Recognition of the ribosomal silencing factor RsfS by a nanobody

RsfS is a bacterial protein that keeps the two ribosomal subunits from joining. The target was the RsfS of a member of the Bacillota, and the binder was a 120-residue nanobody.

Target sequence: MRRREGKSSRHEPGEEGTRLTELEVAIRAAQAAEGKKAERVVILDMRPLTVVTDYFVICSGQSMPQVRAIARGIEEALEKDGVRLRRREGDDRSSWILLDFGGVVVHVFHHAEREYYDLERLWADAPRVEWSPVST

Starting binder: EVQLVESGGGLVQPGRSLTLSCAASGFTISTYLMGWYRQAPGKQRELVAAINRGGSHIIDSVRGRFTISRDNAKNSIYLQMNSLRPEDTALYYCARSNLVIVKADYVEYWGQGTQVTVSS

The two are predicted to dock like this:
Amino acid sequence: MRRREGKSSRHEPGEEGTRLTELEVAIRAAQAAEGKKAERVVILDMRPLTVVTDYFVICSGQSMPQVRAIARGIEEALEKDGVRLRRREGDDRSSWILLDFGGVVVHVFHHAEREYYDLERLWADAPRVEWSPVST
Amino acid sequence: EVQLVESGGGLVQPGRSLTLSCAASGFTISTYLMGWYRQAPGKQRELVAAINRGGSHIIDSVRGRFTISRDNAKNSIYLQMNSLRPEDTALYYCARSNLVIVKADYVEYWGQGTQVTVSS
């Protein structure tokens, strides 16, 4: 049972010649987090501060199951958009999951761990990116 | 090649101060997240302070006593340690990270460490 679209016409008409910018990836990650009810979802523009990535997305969940659900939801949403996860740090028991998509790094915290590490203070000079939740 | 060379450790009495230095070579420190970690006997290596181009962070247990700073011209970071206490006794490491410096497992490069001993 083979789909005709699986053929070498990988040049999909809907996205031919266009790829998401790193900013668009960051925004879609933030929207996916919001869709999973993540709290205090922020995007930091890291480009003035480092060459290793373009954006951080930082968010939190109220429980470990929610942290896992947020992280998985982000990963699944970006995979559907053709954005490959390069590295994941953290497992089912982690209070801090890091998803590295290259130009975008997502931090999904349990809310208590977010307060303890306070990454936003570390990068206080990073500009904040305005964005709209997907449900709007 | 990436190198991180710490210096400035020593034996000091409680209440005194020390300044640790970390000279970096093989890369420009201003484009990375740099940090100081410490490891007391029998314990895991823990973050003390971190600094990048735009800001810095100090863990709560040393906030108000320790300060991290950077000198880009010397490609070096420093840890000013004031009001030292016996519990600050540890081997202090300079570290470079790209992504998540607060977890030791994600550090890319470590220095050799410099010993700080706070004792009467």
């Amino acid at each position: 049972m083979r789909r005709r679209e699986g053929k070498s016409s990988r040049h999909e008409p809907g996205e031919e010649g266009t790829r998401l910018t790193e900013l668009e990836v960051a925004i879609r990650a933030a929207q996916a987090a919001e869709g999973k009810k993540a709290e205090r979802v922020v995007i930091l523009d890291m480009r003035p501060l480092t060459v290793v990535t373009d954006y951080f997305v930082i968010c939190s969940g109220q429980s470990m199951p929610q942290v896992r659900a947020i992280a998985r939801g982000i990963e699944e949403a970006l995979e559907k958009d053709g954005v490959r996860l390069r590295r994941r740090e953290g497992d089912d028991r982690s209070s801090w999951i890091l998803l590295d998509f290259g130009g975008v790094v997502v931090h999904v915290f349990h809310h208590a761990e977010r307060e303890y590490y306070d990454l936003e203070r570390l990068w206080a000079d990073a500009p904040r990116v305005e964005w709209s939740p997907v449900s709007t | 090649e990436v190198q991180l060379v710490e210096s400035g450790g020593g034996l000091v009495q409680p209440g005194r101060s020390l300044t640790l230095s970390c000279a970096a070579s093989g890369f420009t420190i201003s484009t990375y997240l740099m940090g100081w970690y410490r490891q007391a006997p029998g314990k895991q290596r823990e973050l003390v302070a971190a600094i990048n181009r735009g800001g810095s962070h100090i863990i709560d247990s040393v906030r108000g006593r320790f300060t991290i700073s950077r000198d880009n011209a010397k490609n070096s970071i420093y840890l000013q340690m004031n009001s030292l206490r016996p519990e600050d006794t540890a081997l202090y490491y300079c570290a470079r990270s790209n992504l998540v410096i607060v977890k030791a497992d994600y550090v890319e490069y470590w220095g050799q460490g410099t010993q700080v001993t706070v004792s009467s």

The site on RsfS comprised a sheet face bearing Phe56, Trp96, Leu98, Val105, His107 and the charged Arg87 and Glu89, a loop containing Thr50 and Val52, and a partly helical stretch from Glu115 to Asp125. Numbering is sequential along each chain and follows no antibody scheme.

All structures were computer models, and the effects on binding were predicted from them rather than measured. Each mutant was made from, and compared with, the best binder so far, called the template. The first template was the starting binder, which could not be placed on RsfS with confidence.

Mutant 1. Asn52Asp, Gly54Asp and Tyr106Arg together appeared to impair predicted binding. They put two acidic groups into CDR2 and exchanged a CDR3 aromatic ring for a positive charge. Neither binder had a reliable orientation on the target, so no contact explained the difference. The template was unchanged.

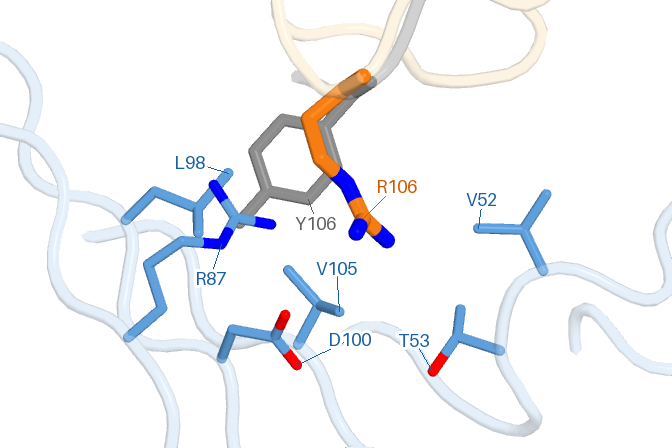
Tyr106Arg, with the old binder laid onto the new pose, the old side chain gray, the new one orange, and target residues including Arg87, Leu98 and Asp100 blue. Here and below, any dashes link polar atoms that lie close in one sampled model; the text goes by what most predictions agree on, which may be fewer bonds.

Mutant 2. For His57Thr, Leu99Pro and Ile101Ala, the prediction was a large improvement. The binder now took up a defined position. In CDR2, Thr57 hydrogen-bonded to the backbone of target Tyr117 and Asp118 and lay against target Leu122. In CDR3, Pro99 rested on target Val52, while Ala101 grazed target Leu98. More compact side chains may have let both loops approach the surface, although this mutant could not apportion the credit. All three substitutions were carried forward in the new template.

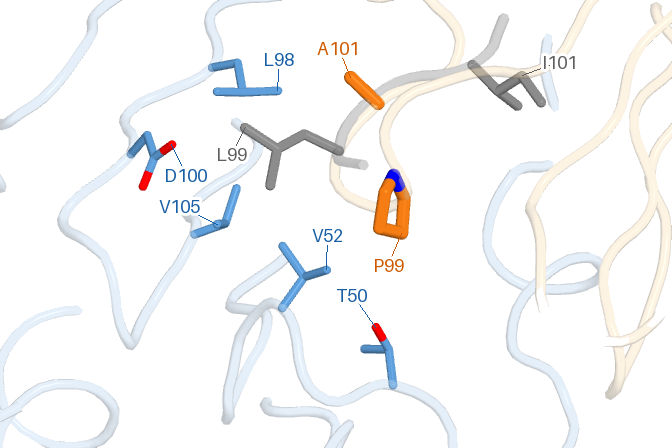
Leu99Pro and Ile101Ala, with target Thr50, Val52, Leu98 and Val105.

Mutant 3. When introduced into this template, Thr57Gly, Val100Phe and Asp105Ser weakened computed binding. Gly57 lacked the threonine's hydrogen bonds, Phe100 spread across target residues including Val52, Phe56 and Leu98, and the binder shifted, lifting its Leu33 and Ala50 off target Leu122. Ser105 removed a negative charge from beside target Glu89, but any relief was evidently outweighed. None was kept.

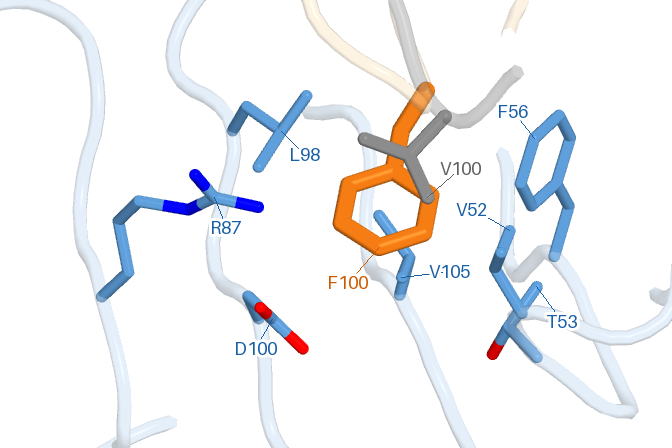
Val100Phe, with target Val52, Phe56, Leu98 and Val105.

Mutant 4. Modeling suggested that, with Val100Tyr, the binder lost much of its affinity. The valine had touched target Val105, whereas the tyrosine also reached target Val52, Thr53, Phe56 and Leu98 and made a backbone hydrogen bond to target His107. Elsewhere, however, binder Ala50, Ile59 and Asp60 lost contacts with target Leu122, Tyr117 and Tyr116, respectively. The ring was probably accommodated at the expense of the fit along the helical stretch, and valine was retained.

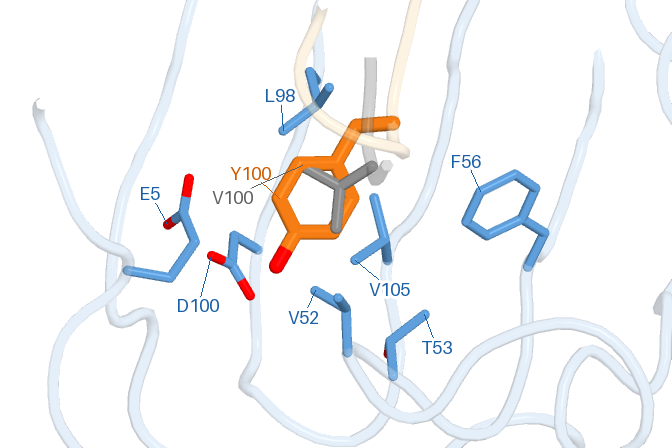
Val100Tyr, with target Val52, Thr53, Phe56, Leu98 and Val105.

Mutant 5. The variant carrying Gly55Ser, Thr57His and Ser97Leu was predicted to lose a great deal of affinity, and it no longer had a well-defined position. In the template, Gly55 had only brushed the target and Ser97 had made no lasting contact, while Thr57 had bonded to the target backbone. The return of histidine was therefore a plausible cause, though it was not tested alone. The template stood.

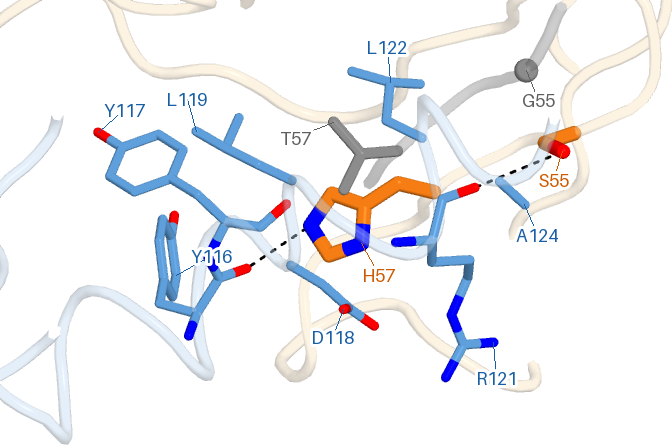
Thr57His and Gly55Ser, with target Tyr117, Asp118, Arg121 and Leu122.

Mutant 6. For Ala101Ile, binding was expected to be weaker than the template's. Where alanine had scarcely reached target Leu98, isoleucine pressed on both that residue and target Val105. The neighboring binder Val100 left target Val105 for target Phe56, which suggested that the added bulk displaced it. This reversal isolated one substitution from mutant 2 and supported keeping Ala101.

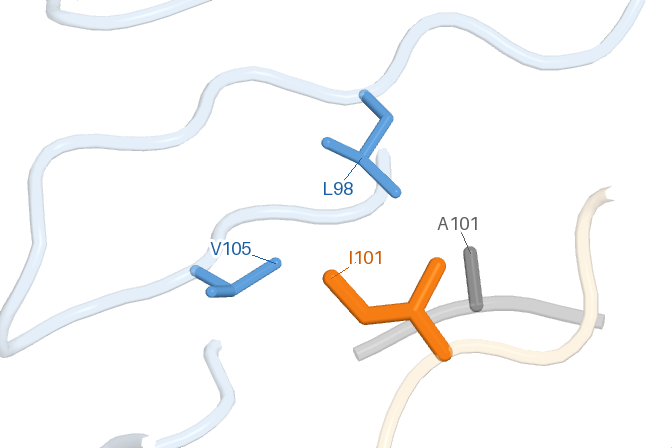
Ala101Ile, with target Leu98 and Val105.

Mutant 7. Leu33Phe, Gly54Pro and Tyr106Phe appeared to impair modeled binding severely, leaving no trustworthy placement. In the template, Leu33 of CDR1 had met target Leu122, and Tyr106 had lain across target Arg87, Glu89 and Leu98. Crowding by Phe33, a backbone restricted by Pro54 or loss of the tyrosine hydroxyl could each have contributed. All three were discarded.

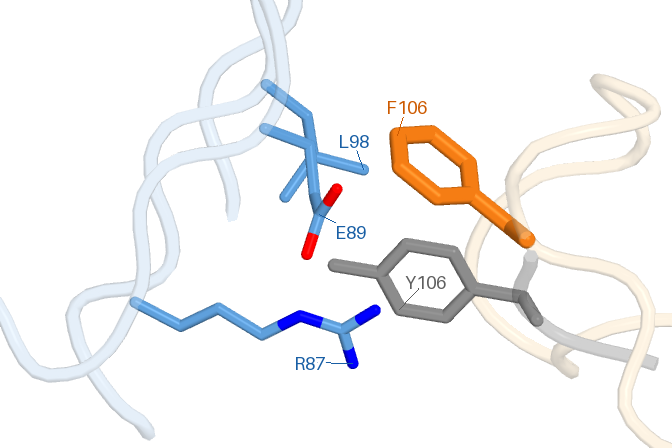
Tyr106Phe, with target Arg87, Glu89 and Leu98.

Mutant 8. Asn98Arg, Pro99Leu and Val100Phe amounted to a large predicted setback. Unlike the asparagine, Arg98 formed a salt bridge with target Glu89, but it also approached the like charge of target Arg87. Binder residue 99 moved from target Val52 to the sheet, and residue 100 from target Val105 toward Phe56 and Trp123. The whole binder shifted and lost contacts with target Tyr116, Asp118 and Leu122, for which the new ones apparently did not compensate. The template was kept.

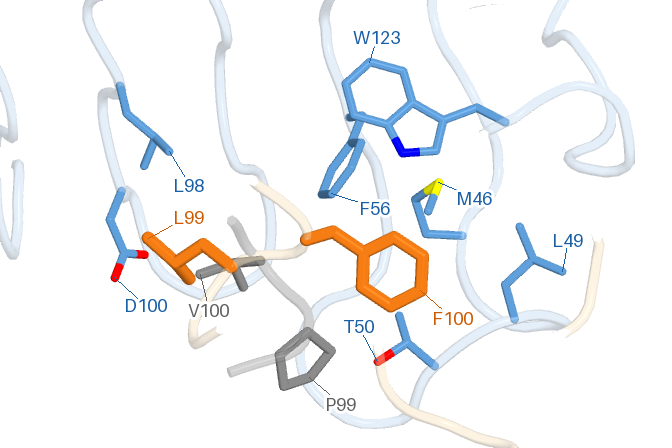
Val100Phe and Pro99Leu, with target Met46, Leu49, Phe56, Leu98 and Trp123.

Mutant 9. When introduced alone, Gly55Arg had essentially no effect on predicted binding. Glycine had skimmed target Arg121 and Leu122, whereas arginine lay along target Leu122, Ala124 and Asp125 and formed a salt bridge with the last. An ion pair at the rim of an interface often does little more than repay the cost of desolvating and ordering its partners, as may have happened here. The substitution was not adopted.

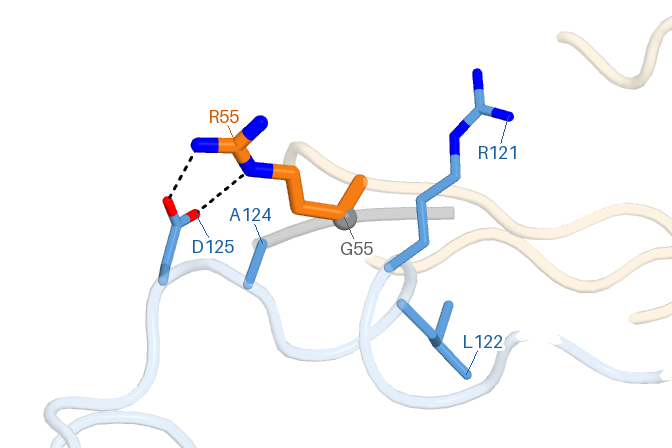
Gly55Arg, with target Arg121, Leu122, Ala124 and Asp125.

Mutant 10. Modeling indicated that Ala50Ile brought a large loss of affinity. Both side chains at this CDR2 position touched target Leu122. With isoleucine, however, binder Thr57 lost that leucine and its hydrogen bond to target Asp118, and binder Ile59 parted from target Tyr117. The larger group seemed to act as a wedge between the surfaces, and alanine stayed.

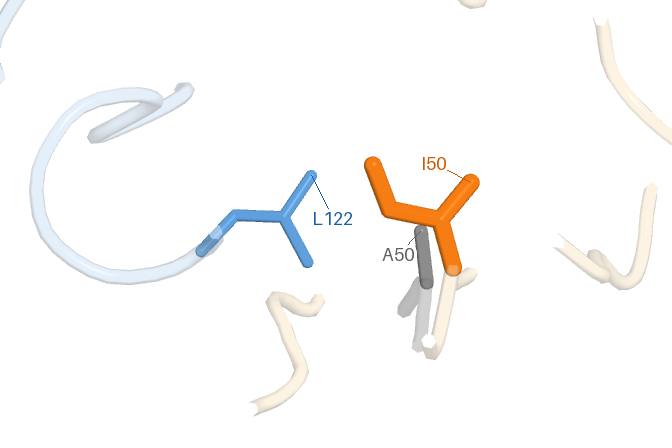
Ala50Ile, with target Leu122.

Mutant 11. The Ala50Phe variant was predicted to bind far more weakly than the template and was set aside. Its orientation was too uncertain for contacts to be assigned. Taken with the isoleucine result, this implied that the space facing target Leu122 admitted a methyl group but no bulky hydrophobe.

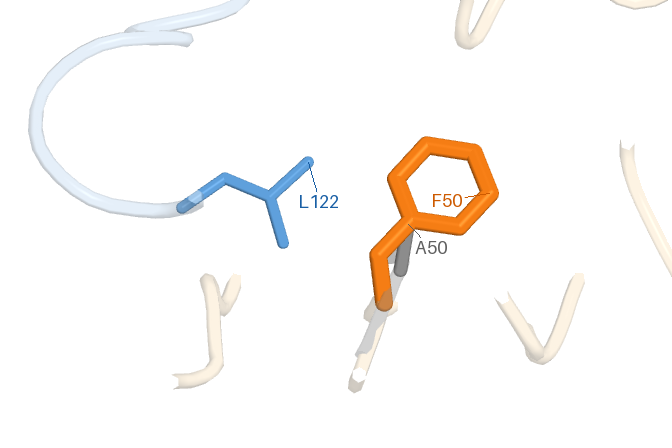
Ala50Phe, with target Leu122.

Mutant 12. For Pro99Ala, binding was expected to be on par with the template's. Alanine preserved the contact with target Val52 and added one with target Thr50. The proline ring thus seemed dispensable provided the side chain remained compact. With nothing gained, Pro99 was retained.

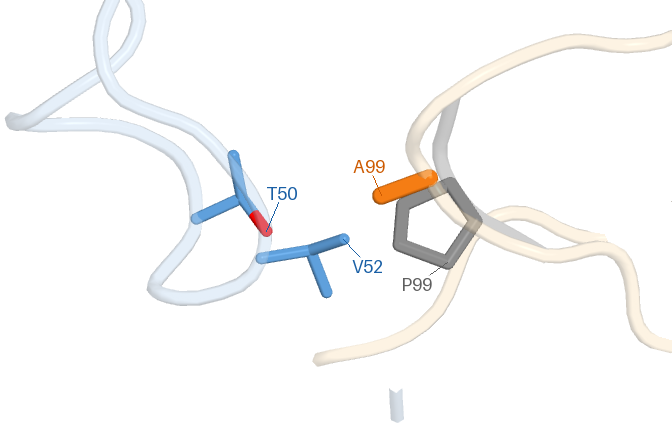
Pro99Ala, with target Thr50 and Val52.

Mutant 13. Asn52Thr appeared to improve predicted binding. Like asparagine, threonine at this CDR2 position touched target Leu122 and hydrogen-bonded to its backbone, but it also packed against target Trp123. A hydroxyl paired with a methyl group presumably suited a spot where polar backbone adjoined nonpolar side chains. The gain came despite lost hydrogen bonds from binder Thr57 to target Asp118 and from binder Asp60 to target Tyr116. This mutant became the template.

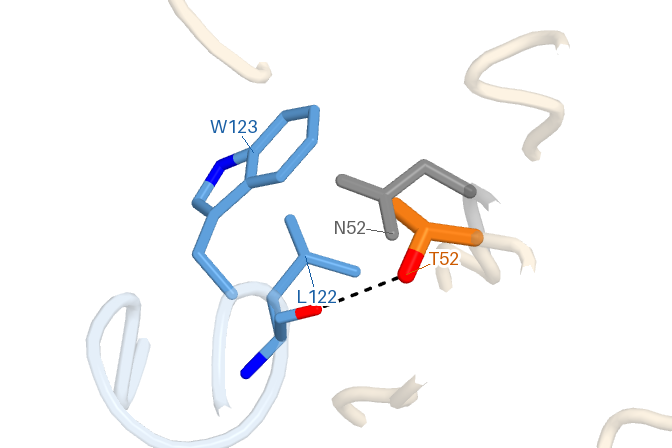
Asn52Thr, with target Leu122 and Trp123.

Mutant 14. For Gly54Lys, Ser56Leu and Val100Leu, the computed result was a major setback, with no dependable binding geometry. The template's Gly54 and Ser56 had made only glancing contacts, while its Val100 sat on target Leu98 and Val105 and made a backbone hydrogen bond to target His107. All three substitutions added bulk, but their effects could not be separated, and none was kept.

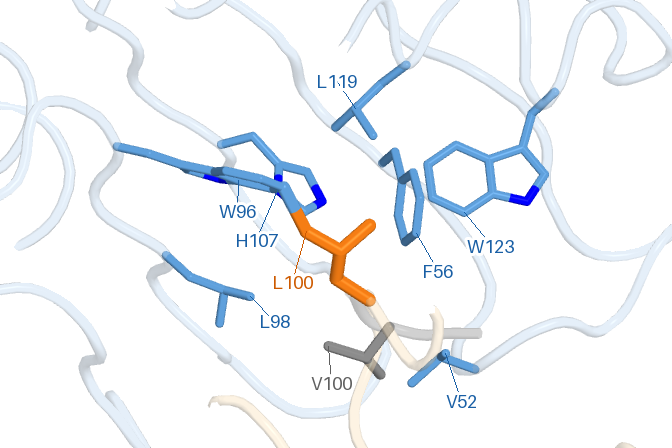
Val100Leu, with target Phe56, Trp96, Leu98 and His107.

Mutant 15. When introduced into the Thr52 template, Ala101Ile greatly impaired predicted binding. Here alanine had rested on target Trp96, and isoleucine met target Leu98 instead. Binder Val100 gained contact with target Phe56 but lost its hydrogen bond to target His107, and binder Pro99 left target Trp123. As in mutant 6, the larger residue seemed to unseat the adjoining part of CDR3, and alanine remained.

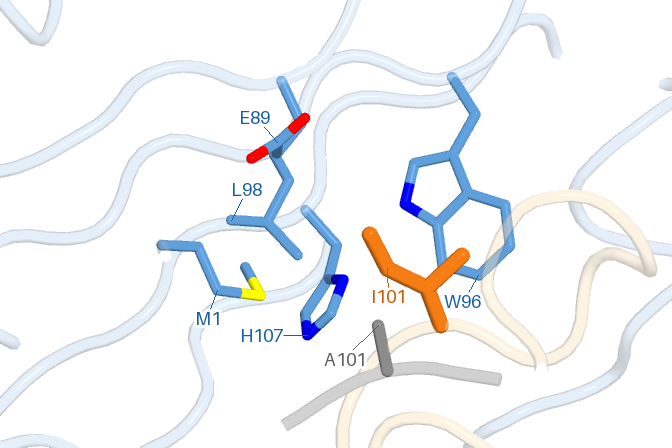
Ala101Ile, with target Glu89, Trp96, Leu98 and His107.

Mutant 16. Modeling suggested that the binder lost affinity with Val100His. Histidine kept the backbone hydrogen bond to target His107 and the contact with target Val105, but traded target Leu98 for Val52. A polar ring was probably a poorer match for this aliphatic patch than valine, which was retained.

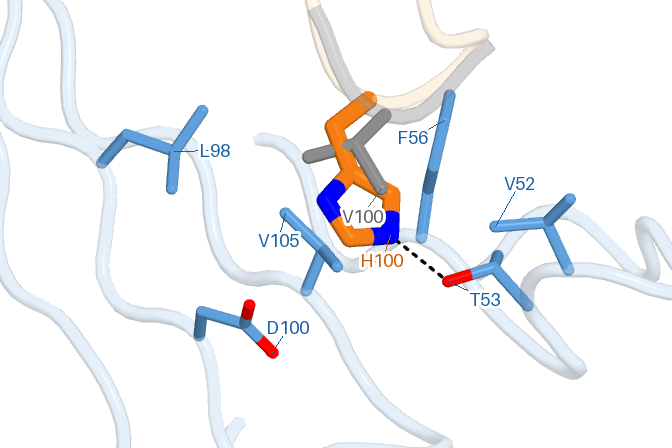
Val100His, with target Val52, Phe56, Leu98 and Val105.

Mutant 17. The Ser56Thr variant was predicted to keep about the same affinity as the template. Both residues made only light contact with target Arg121 and Leu122, so the extra methyl group apparently found little to bury itself against. Serine was kept.

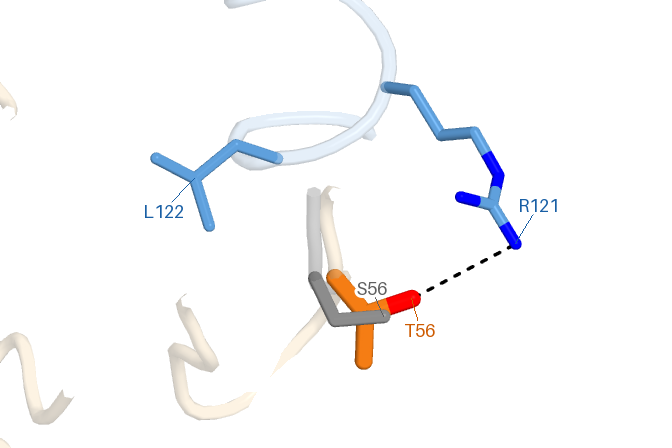
Ser56Thr, with target Arg121 and Leu122.

Mutant 18. For Ile59Val, binding was expected to be stronger than the template's. Isoleucine at this CDR2 position had packed against target Tyr116 alone, whereas valine engaged Tyr117 as well. Binder Ser56 and Asp60 gained backbone-to-backbone hydrogen bonds with target Arg121 and Tyr116, respectively, and binder Arg63 bonded to the backbone of target Glu115. Removing one carbon may have let the chains settle closer together. The substitution was adopted.

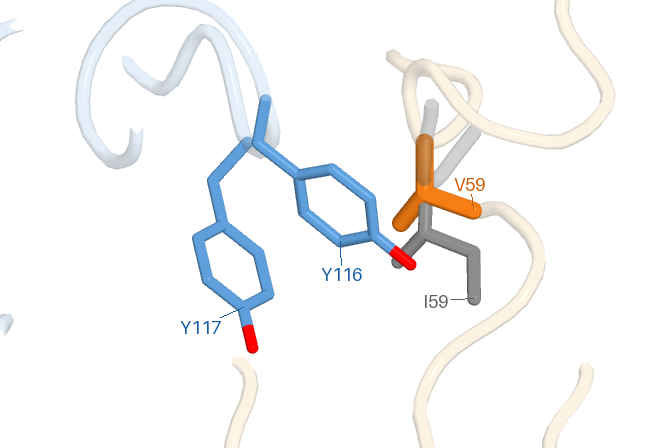
Ile59Val, with target Tyr116 and Tyr117.

Mutant 18 was the best of the series, with a confidently modeled interface and far better predicted binding than the starting binder. It carried Asn52Thr, His57Thr, Ile59Val, Leu99Pro and Ile101Ala.

Final binder: EVQLVESGGGLVQPGRSLTLSCAASGFTISTYLMGWYRQAPGKQRELVAAITRGGSTIVDSVRGRFTISRDNAKNSIYLQMNSLRPEDTALYYCARSNPVAVKADYVEYWGQGTQVTVSS

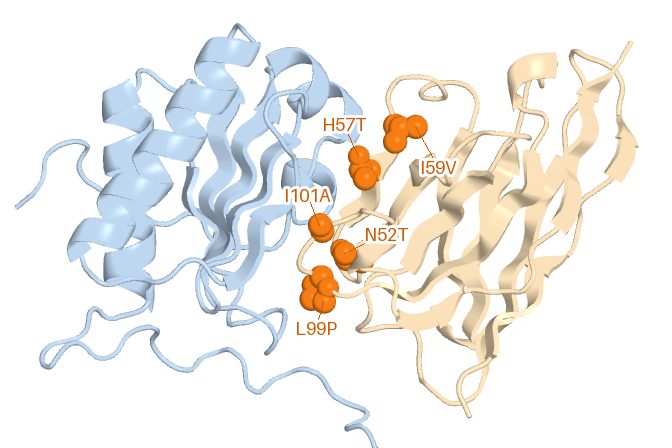
The final complex, with RsfS pale blue, the binder pale orange and the side chains that differ from the start as orange spheres.

The predictions favored compact side chains that fitted two parts of RsfS at once. On the helical stretch, target Leu122 was surrounded by binder Leu33, Ala50, Thr52 and Thr57. The preferred residues were a very small one at binder position 50, short hydrogen-bonding ones at 52 and probably 57, and valine at 59 against the two target tyrosines. The binder's framework extended this surface through Leu47, Asp60, Ser61 and Arg63.

On the sheet and adjoining loop, the models favored proline or alanine at binder position 99, valine at 100 against target Leu98 and Val105, and alanine at 101, which joined binder Val102 and Lys103 on target Trp96. Binder Tyr106 covered target Arg87, Glu89 and Leu98 and hydrogen-bonded to the arginine. The predictions argued against added bulk at binder positions 50, 100 and 101, and gave no reward for a salt bridge from position 55. Above all, they disfavored side chains that gained contacts of their own while pulling the rest of the binder away from the target.